# Mutating a nanobody against a phage immunity protein

Our target was a phage immunity protein from Gammaproteobacteria, or possibly one domain of it: MLFKKRLKAIIREEGMSQKVFAEEIDVSLGAVEQYLSGKRIPAGDVIMKIVSHEQFKKYTMWLLTGDVEEDSDQVSPKPSTQEKCGLVSDDSEKEA

Our binder began as this nanobody, numbered sequentially rather than by an antibody scheme: EVQLVESGGGLVQAGGSLRLSCVASGIKKMSFYMAWYRQPPGNERDWVATIILHFLFYADSVKGRFTVSRDNAKNTLYLQMNSLEPEDTATYYCWDSKRNIWGQGTLVTVSS

A model of the two together, with the target as the first chain:
Amino acid sequence: MLFKKRLKAIIREEGMSQKVFAEEIDVSLGAVEQYLSGKRIPAGDVIMKIVSHEQFKKYTMWLLTGDVEEDSDQVSPKPSTQEKCGLVSDDSEKEA
Amino acid sequence: EVQLVESGGGLVQAGGSLRLSCVASGIKKMSFYMAWYRQPPGNERDWVATIILHFLFYADSVKGRFTVSRDNAKNTLYLQMNSLEPEDTATYYCWDSKRNIWGQGTLVTVSS
């Protein structure tokens, strides 16, 4: 369930339309629309197109788990971007 | 230096099984994101299976037959291959995503 919201946040953080994102990972726009609506979960080959892509692979850990380990080459979208995509910030999540 | 060394390849009859190993040396811990690829003779390298943390992903052609796993204590990535078919014949490579490095490969030949 959270996967679609995290994917939406990645696309938004990168400043892309869904159409541009679909082109970047070589899948149809219709497929991307289904992933973002939650009607379909991407198959492994589509997951690999995202997580092996030079522009998006930095989000791999966050996309799959919602977290980023310290001292990793991984990042998450800004909190404001996450909120705009329906990711409810858990304030107990870590203030410190 | 960091190196990946695959082993376990060989000649096997269709329907048989093999277990490939990829040992990472020169590091304390494998990357969270490791994969197996294969290159059939005369063809391009194709993705086979990926392990990201505890998530497992497989190409459609191997799903249900192959299993990727790892043993962090041994710095080893595994690929269990069951119900092998002649089209599985290839050199199999281990890939470390963080370092973008490949092993030397191990040849698997599946005879009919």

Every structure and binding outcome here was predicted by computer, and none was measured in the lab.

## Round 1: I52T+F55L

After I52T+F55L, predicted affinity was far lower than for the reference, our best design so far, here the starting nanobody. Both positions lay in the binder's CDR2, where I52 had rested against target T60 and L64, and F55 against L64. The variant could not be placed reliably. Shrinking both side chains may have uncovered that leucine.

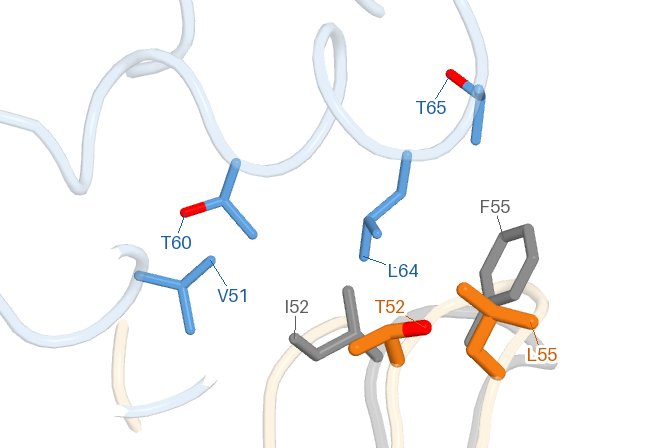
I52T+F55L laid onto the earlier pose, with old side chains gray, new ones orange, and target V51, T60, L64 and T65 blue. These views use one predicted model apiece and draw its polar contacts as dashes; the text counts only contacts that most of the models share.

## Round 2: F32V

One would expect the F32V variant to bind far more weakly than the reference. In CDR1, the ring of F32 had lain against target T60, M61 and Q74, and with valine the model found no convincing pose. Valine is hydrophobic too, but probably too short to span those residues.

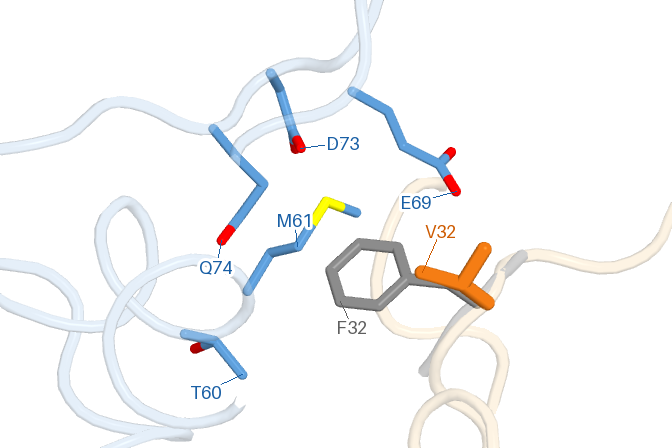
F32V laid onto the earlier pose, near target T60, M61 and Q74.

## Round 3: I52F+K98N

With I52F+K98N, predicted affinity sank far below the reference. A bulky ring replaced the isoleucine beside target T60 and L64, while CDR3 lost a lysine that had only grazed target D71 and D73. The binding position became uncertain. Crowding or the lost charge could have been responsible.

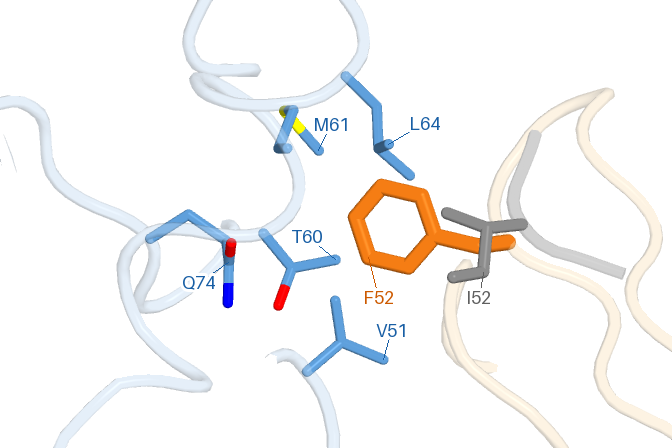
I52F with target V51, T60, M61 and L64.

## Round 4: I52L+F57W

After I52L+F57W, modelled affinity was much lower. The binder's F57, also in CDR2, had covered target G44, I47 and L64. These mutations look conservative, yet no dependable pose emerged. Leucine branches differently from isoleucine, and tryptophan needs more room than phenylalanine, so either may have fitted poorly.

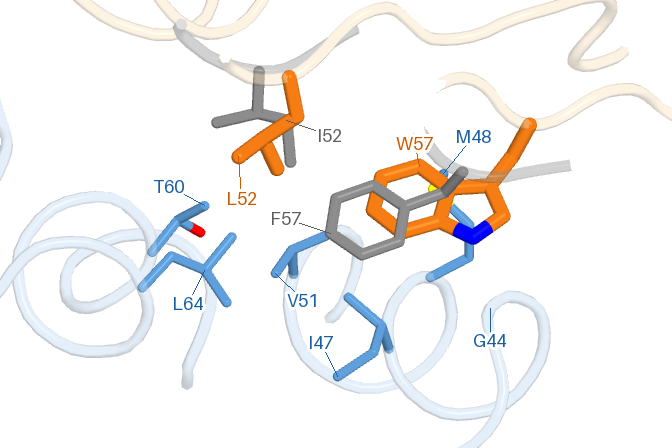
I52L+F57W with target G44, I47, T60 and L64.

## Round 5: F32V+F55I

We would expect F32V+F55I to bind much less tightly than the reference. It removed the rings facing target T60, M61 and Q74 on the one hand and L64 on the other, leaving the docking unresolved. Since F32V alone had already done that, we learned little about F55I.

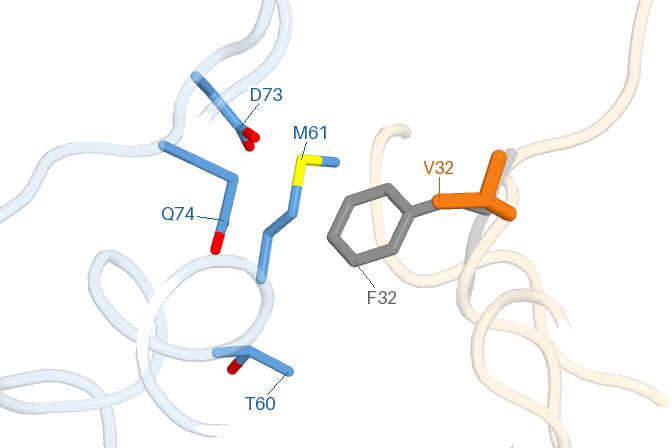
F32V laid onto the earlier pose, beside target T60, M61, D73 and Q74.

## Round 6: Y33P

The Y33P variant's predicted affinity fell far below the reference. In CDR1, Y33 had nestled against target M48, V51 and T60 and hydrogen-bonded to the V51 backbone. Proline kept no lasting contact, and neighboring F32 lost target M61 and Q74, although binder L53 gained target T65. Proline's short, rigid ring probably left a gap and disturbed the loop.

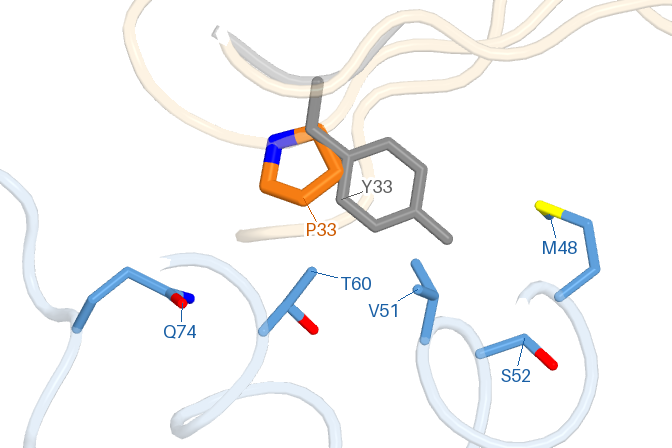
Y33P with target M48, V51, T60 and Q74.

## Round 7: I52T

After I52T alone, computed affinity was far lower, and the model could not settle on a pose. Threonine is branched like isoleucine, but smaller and polar. We can infer that the surface around target T60 and L64 needed more hydrophobic cover, and that this mutation could by itself account for round 1.

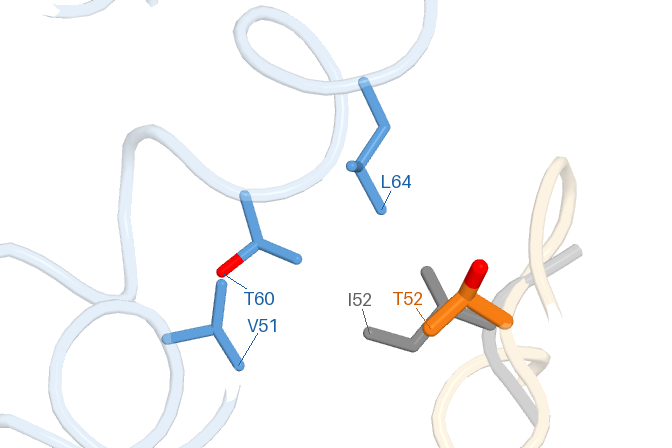
I52T laid onto the earlier pose, with target V51, T60 and L64.

## Round 8: Y33D+F55W

One would expect Y33D+F55W to bind far more weakly than the reference. It put a negative charge where tyrosine had met target M48, V51 and T60, and a larger ring where F55 had met L64. No trustworthy complex resulted. Burying aspartate against methionine and valine is usually costly, though the tryptophan may also have contributed.

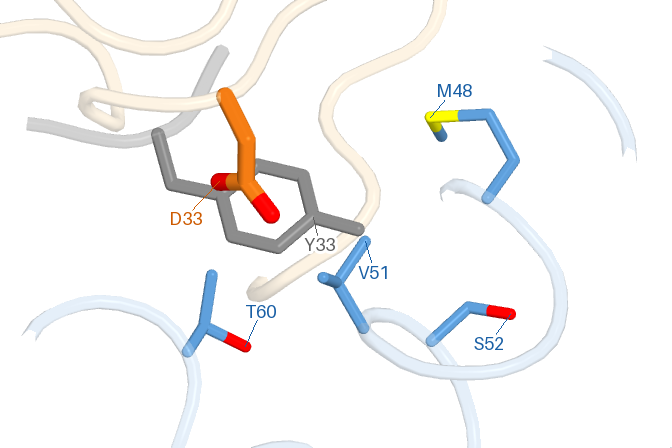
Y33D with target M48, V51, S52 and T60.

## Round 9: F55L+F57L

With F55L+F57L, predicted affinity dropped below the reference, though less steeply than in earlier rounds. Binder L55 still reached target L64. Binder L57 kept target G44 and I47 but traded L64 for M48, and binder L53 picked up target T65. The leucines apparently preserved the hydrophobic character while covering the surface less well than the rings.

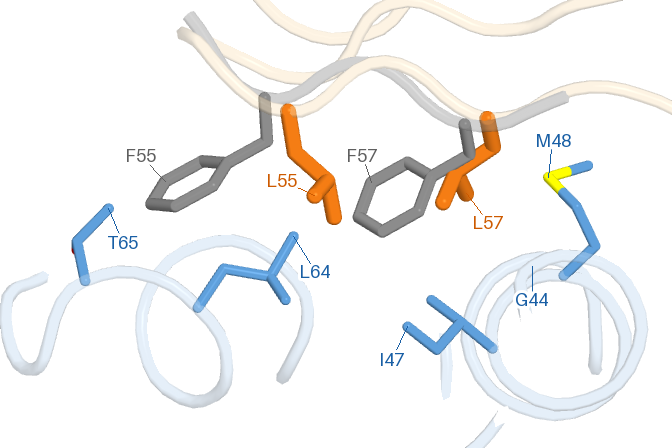
F55L+F57L with target G44, I47, M48 and L64.

## Round 10: F32L+Y33S+F55L

After F32L+Y33S+F55L, predicted affinity was much lower. These mutations stripped away aromatic rings that had together covered target M48, V51, T60, M61, L64 and Q74, and the nanobody had no well-defined placement. Too much contact surface had probably gone, but we could not apportion the loss.

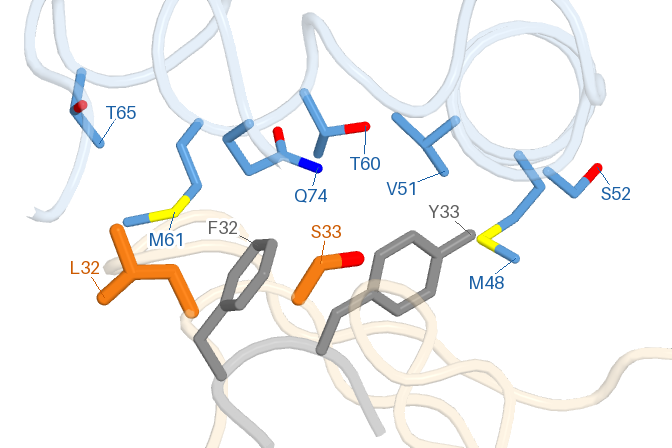
F32L+Y33S with target M48, V51, T60, M61 and Q74.

## Round 11: L53Q

We would expect the L53Q variant to bind more weakly than the reference. This CDR2 leucine had only brushed target M61 and T65, and glutamine brushed just T65. Such faint contacts explain little, though a hydrophobic residue may better suit the methionine's neighborhood.

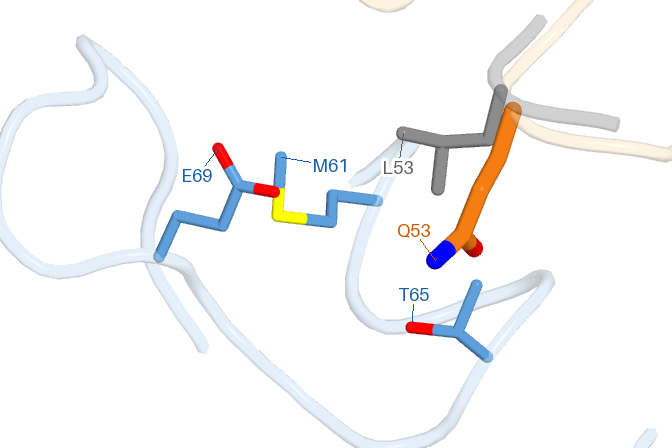
L53Q with target M61, T65 and E69.

## Round 12: S97R

The S97R variant's predicted affinity rose above the reference. In CDR3, serine had hardly reached target K57. Arginine hydrogen-bonded to target T60 and the backbone of V51, while binder Y33 gave up both its hydrogen bond and its packing with V51. Arginine's length and hydrogen-bond donors seem to have made that exchange worthwhile. We carried S97R forward in the new reference.

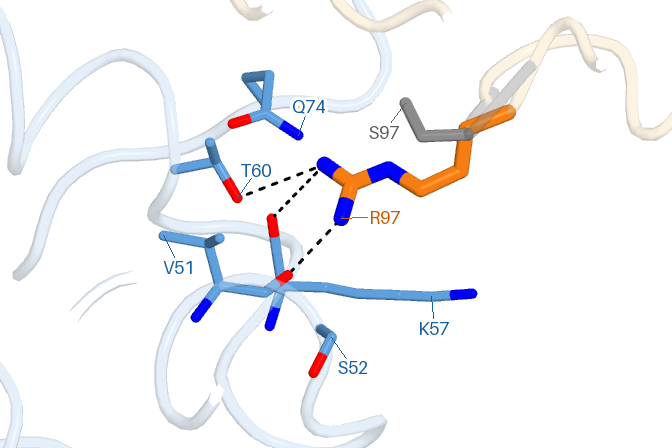
S97R with target V51, K57 and T60.

## Round 13: I52F

After I52F, now alongside R97, modelled affinity was far lower. The isoleucine's fit against target T60 and L64 gave way to an uncertain pose. With binder K98 untouched this time, the ring alone was enough, presumably because it was too bulky for the site.

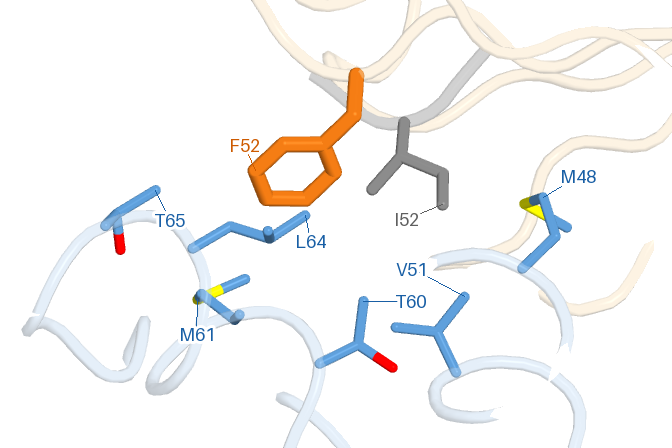
I52F with target V51, T60, M61 and L64.

## Round 14: Y33F+R97Q

One would expect Y33F+R97Q to bind more tightly than the reference. Where Y33 had been resting only on target T60, F33 lay against M48, V51 and T60. Q97 lost arginine's hydrogen bonds and merely skimmed target V51 and K57.

Elsewhere in the binder, framework W47 gained target G44 and D45, L53 gained M61, and F57 lost M48. Better hydrophobic packing may have outweighed the missing bonds, though this round could not separate the mutations. Both entered the reference.

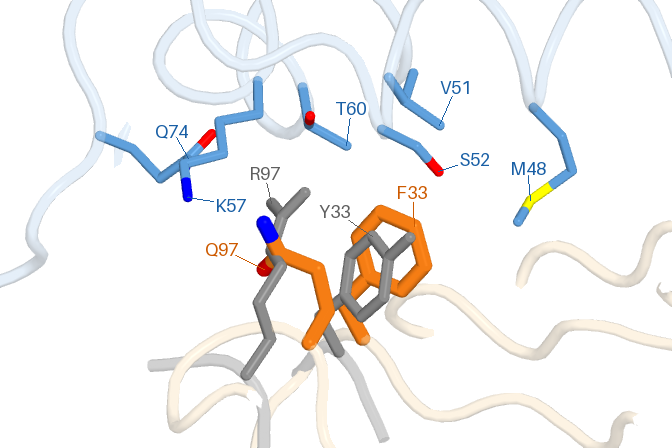
Y33F+R97Q with target M48, V51, K57 and T60.

## Round 15: F33Y

With F33Y, predicted affinity sank far below the reference. Tyrosine met the same target residues, M48, V51 and T60, and the only contact lost was between binder F57 and target G44. That hardly explains so large a drop. Perhaps the hydroxyl, with no hydrogen bond to the target, was costly to bury. With Q97 present, at least, the model strongly preferred phenylalanine, which we kept.

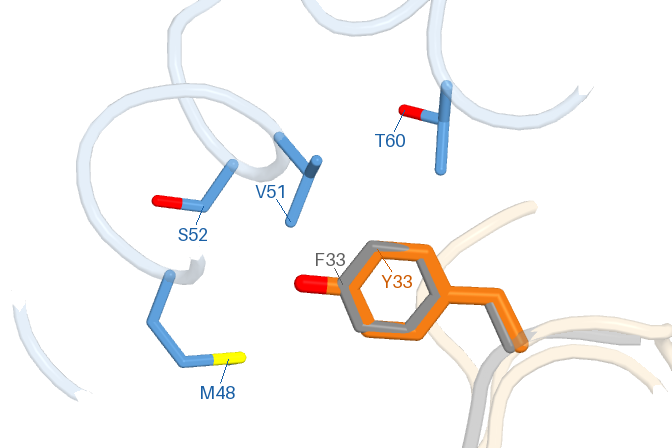
F33Y with target M48, V51, S52 and T60.

## Round 16: F33L+H54R+Q97R

After F33L+H54R+Q97R, computed affinity was higher. L33 kept only target V51, while R97 restored the hydrogen bonds to T60 and the V51 backbone. In CDR2, H54 had made no stable contact, and R54 just grazed target T65. Binder I52 also gained target V51.

A smaller hydrophobic residue at 33 may have left room for arginine at 97, but no mutation could be credited individually. All three went into the reference.

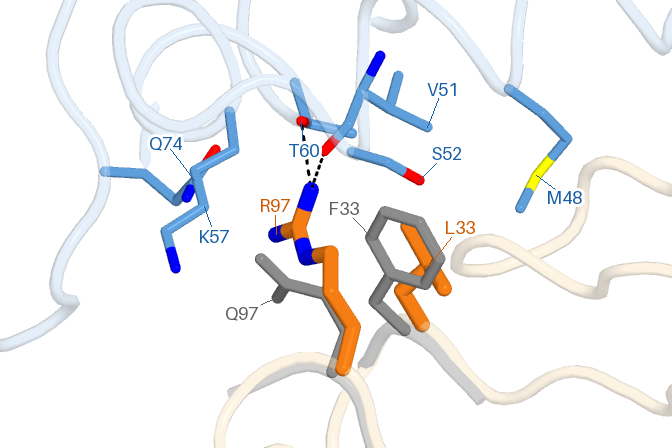
F33L+Q97R with target M48, V51, K57 and T60.

## Round 17: I52F

We would expect I52F, in this new background, to bind far more weakly than the reference. This time a pose held. The ring kept target T60 and L64 and added M61 and T65, but lost V51. Binder F32 lost target T60, while R97 now leaned against it. The ring seems to have encroached on F32, so touching more residues did not mean fitting better. We kept isoleucine.

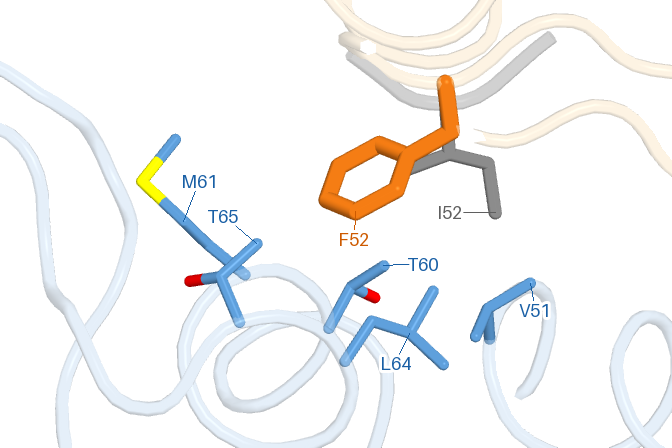
I52F with target V51, T60, M61, L64 and T65.

## What this target wants from a binder

Our best design came from round 16 and differed from the start by Y33L+H54R+S97R. It had a confidently modelled interface and was predicted to bind far better than the starting nanobody.

Its sequence was: EVQLVESGGGLVQAGGSLRLSCVASGIKKMSFLMAWYRQPPGNERDWVATIILRFLFYADSVKGRFTVSRDNAKNTLYLQMNSLEPEDTATYYCWDRKRNIWGQGTLVTVSS

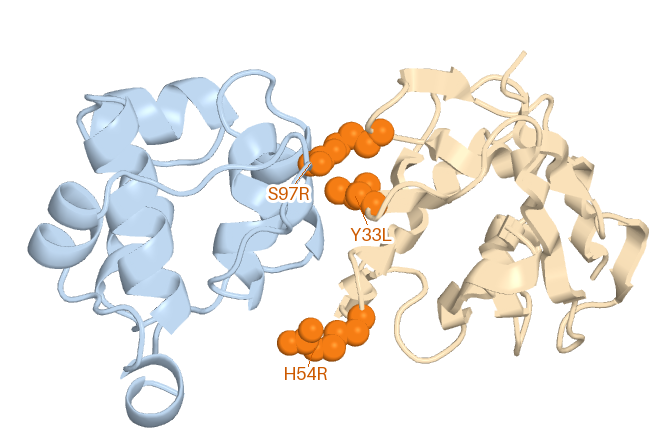
The whole final complex, with the target pale blue, the binder pale orange, and side chains that differ from the start as orange spheres.

So what should we take away? The predictions favored close hydrophobic cover over a largely helical face of the target. Binder F32 lay against target T60, M61 and Q74, and I52 against V51, T60 and L64. Binder F55 covered target L64, and F57 covered G44, I47 and L64. Binder W47 and T50, never mutated, met target M48, with W47 also reaching G44 and D45.

At binder position 33, the predictions favored a hydrophobic side chain without a hydroxyl against target V51: phenylalanine alongside Q97, or leucine alongside R97. At 97, arginine improved on serine and hydrogen-bonded to target T60 and the V51 backbone. The value of binder R54 remained uncertain.

The predictions argued against threonine or phenylalanine at binder position 52, where every replacement for isoleucine fared far worse, and against valine at 32, proline at 33 and glutamine at 53. Aspartate or serine at 33, and replacements for F55 or F57, also appeared only in weaker predicted binders, but always with other mutations, so we should hold those warnings more loosely.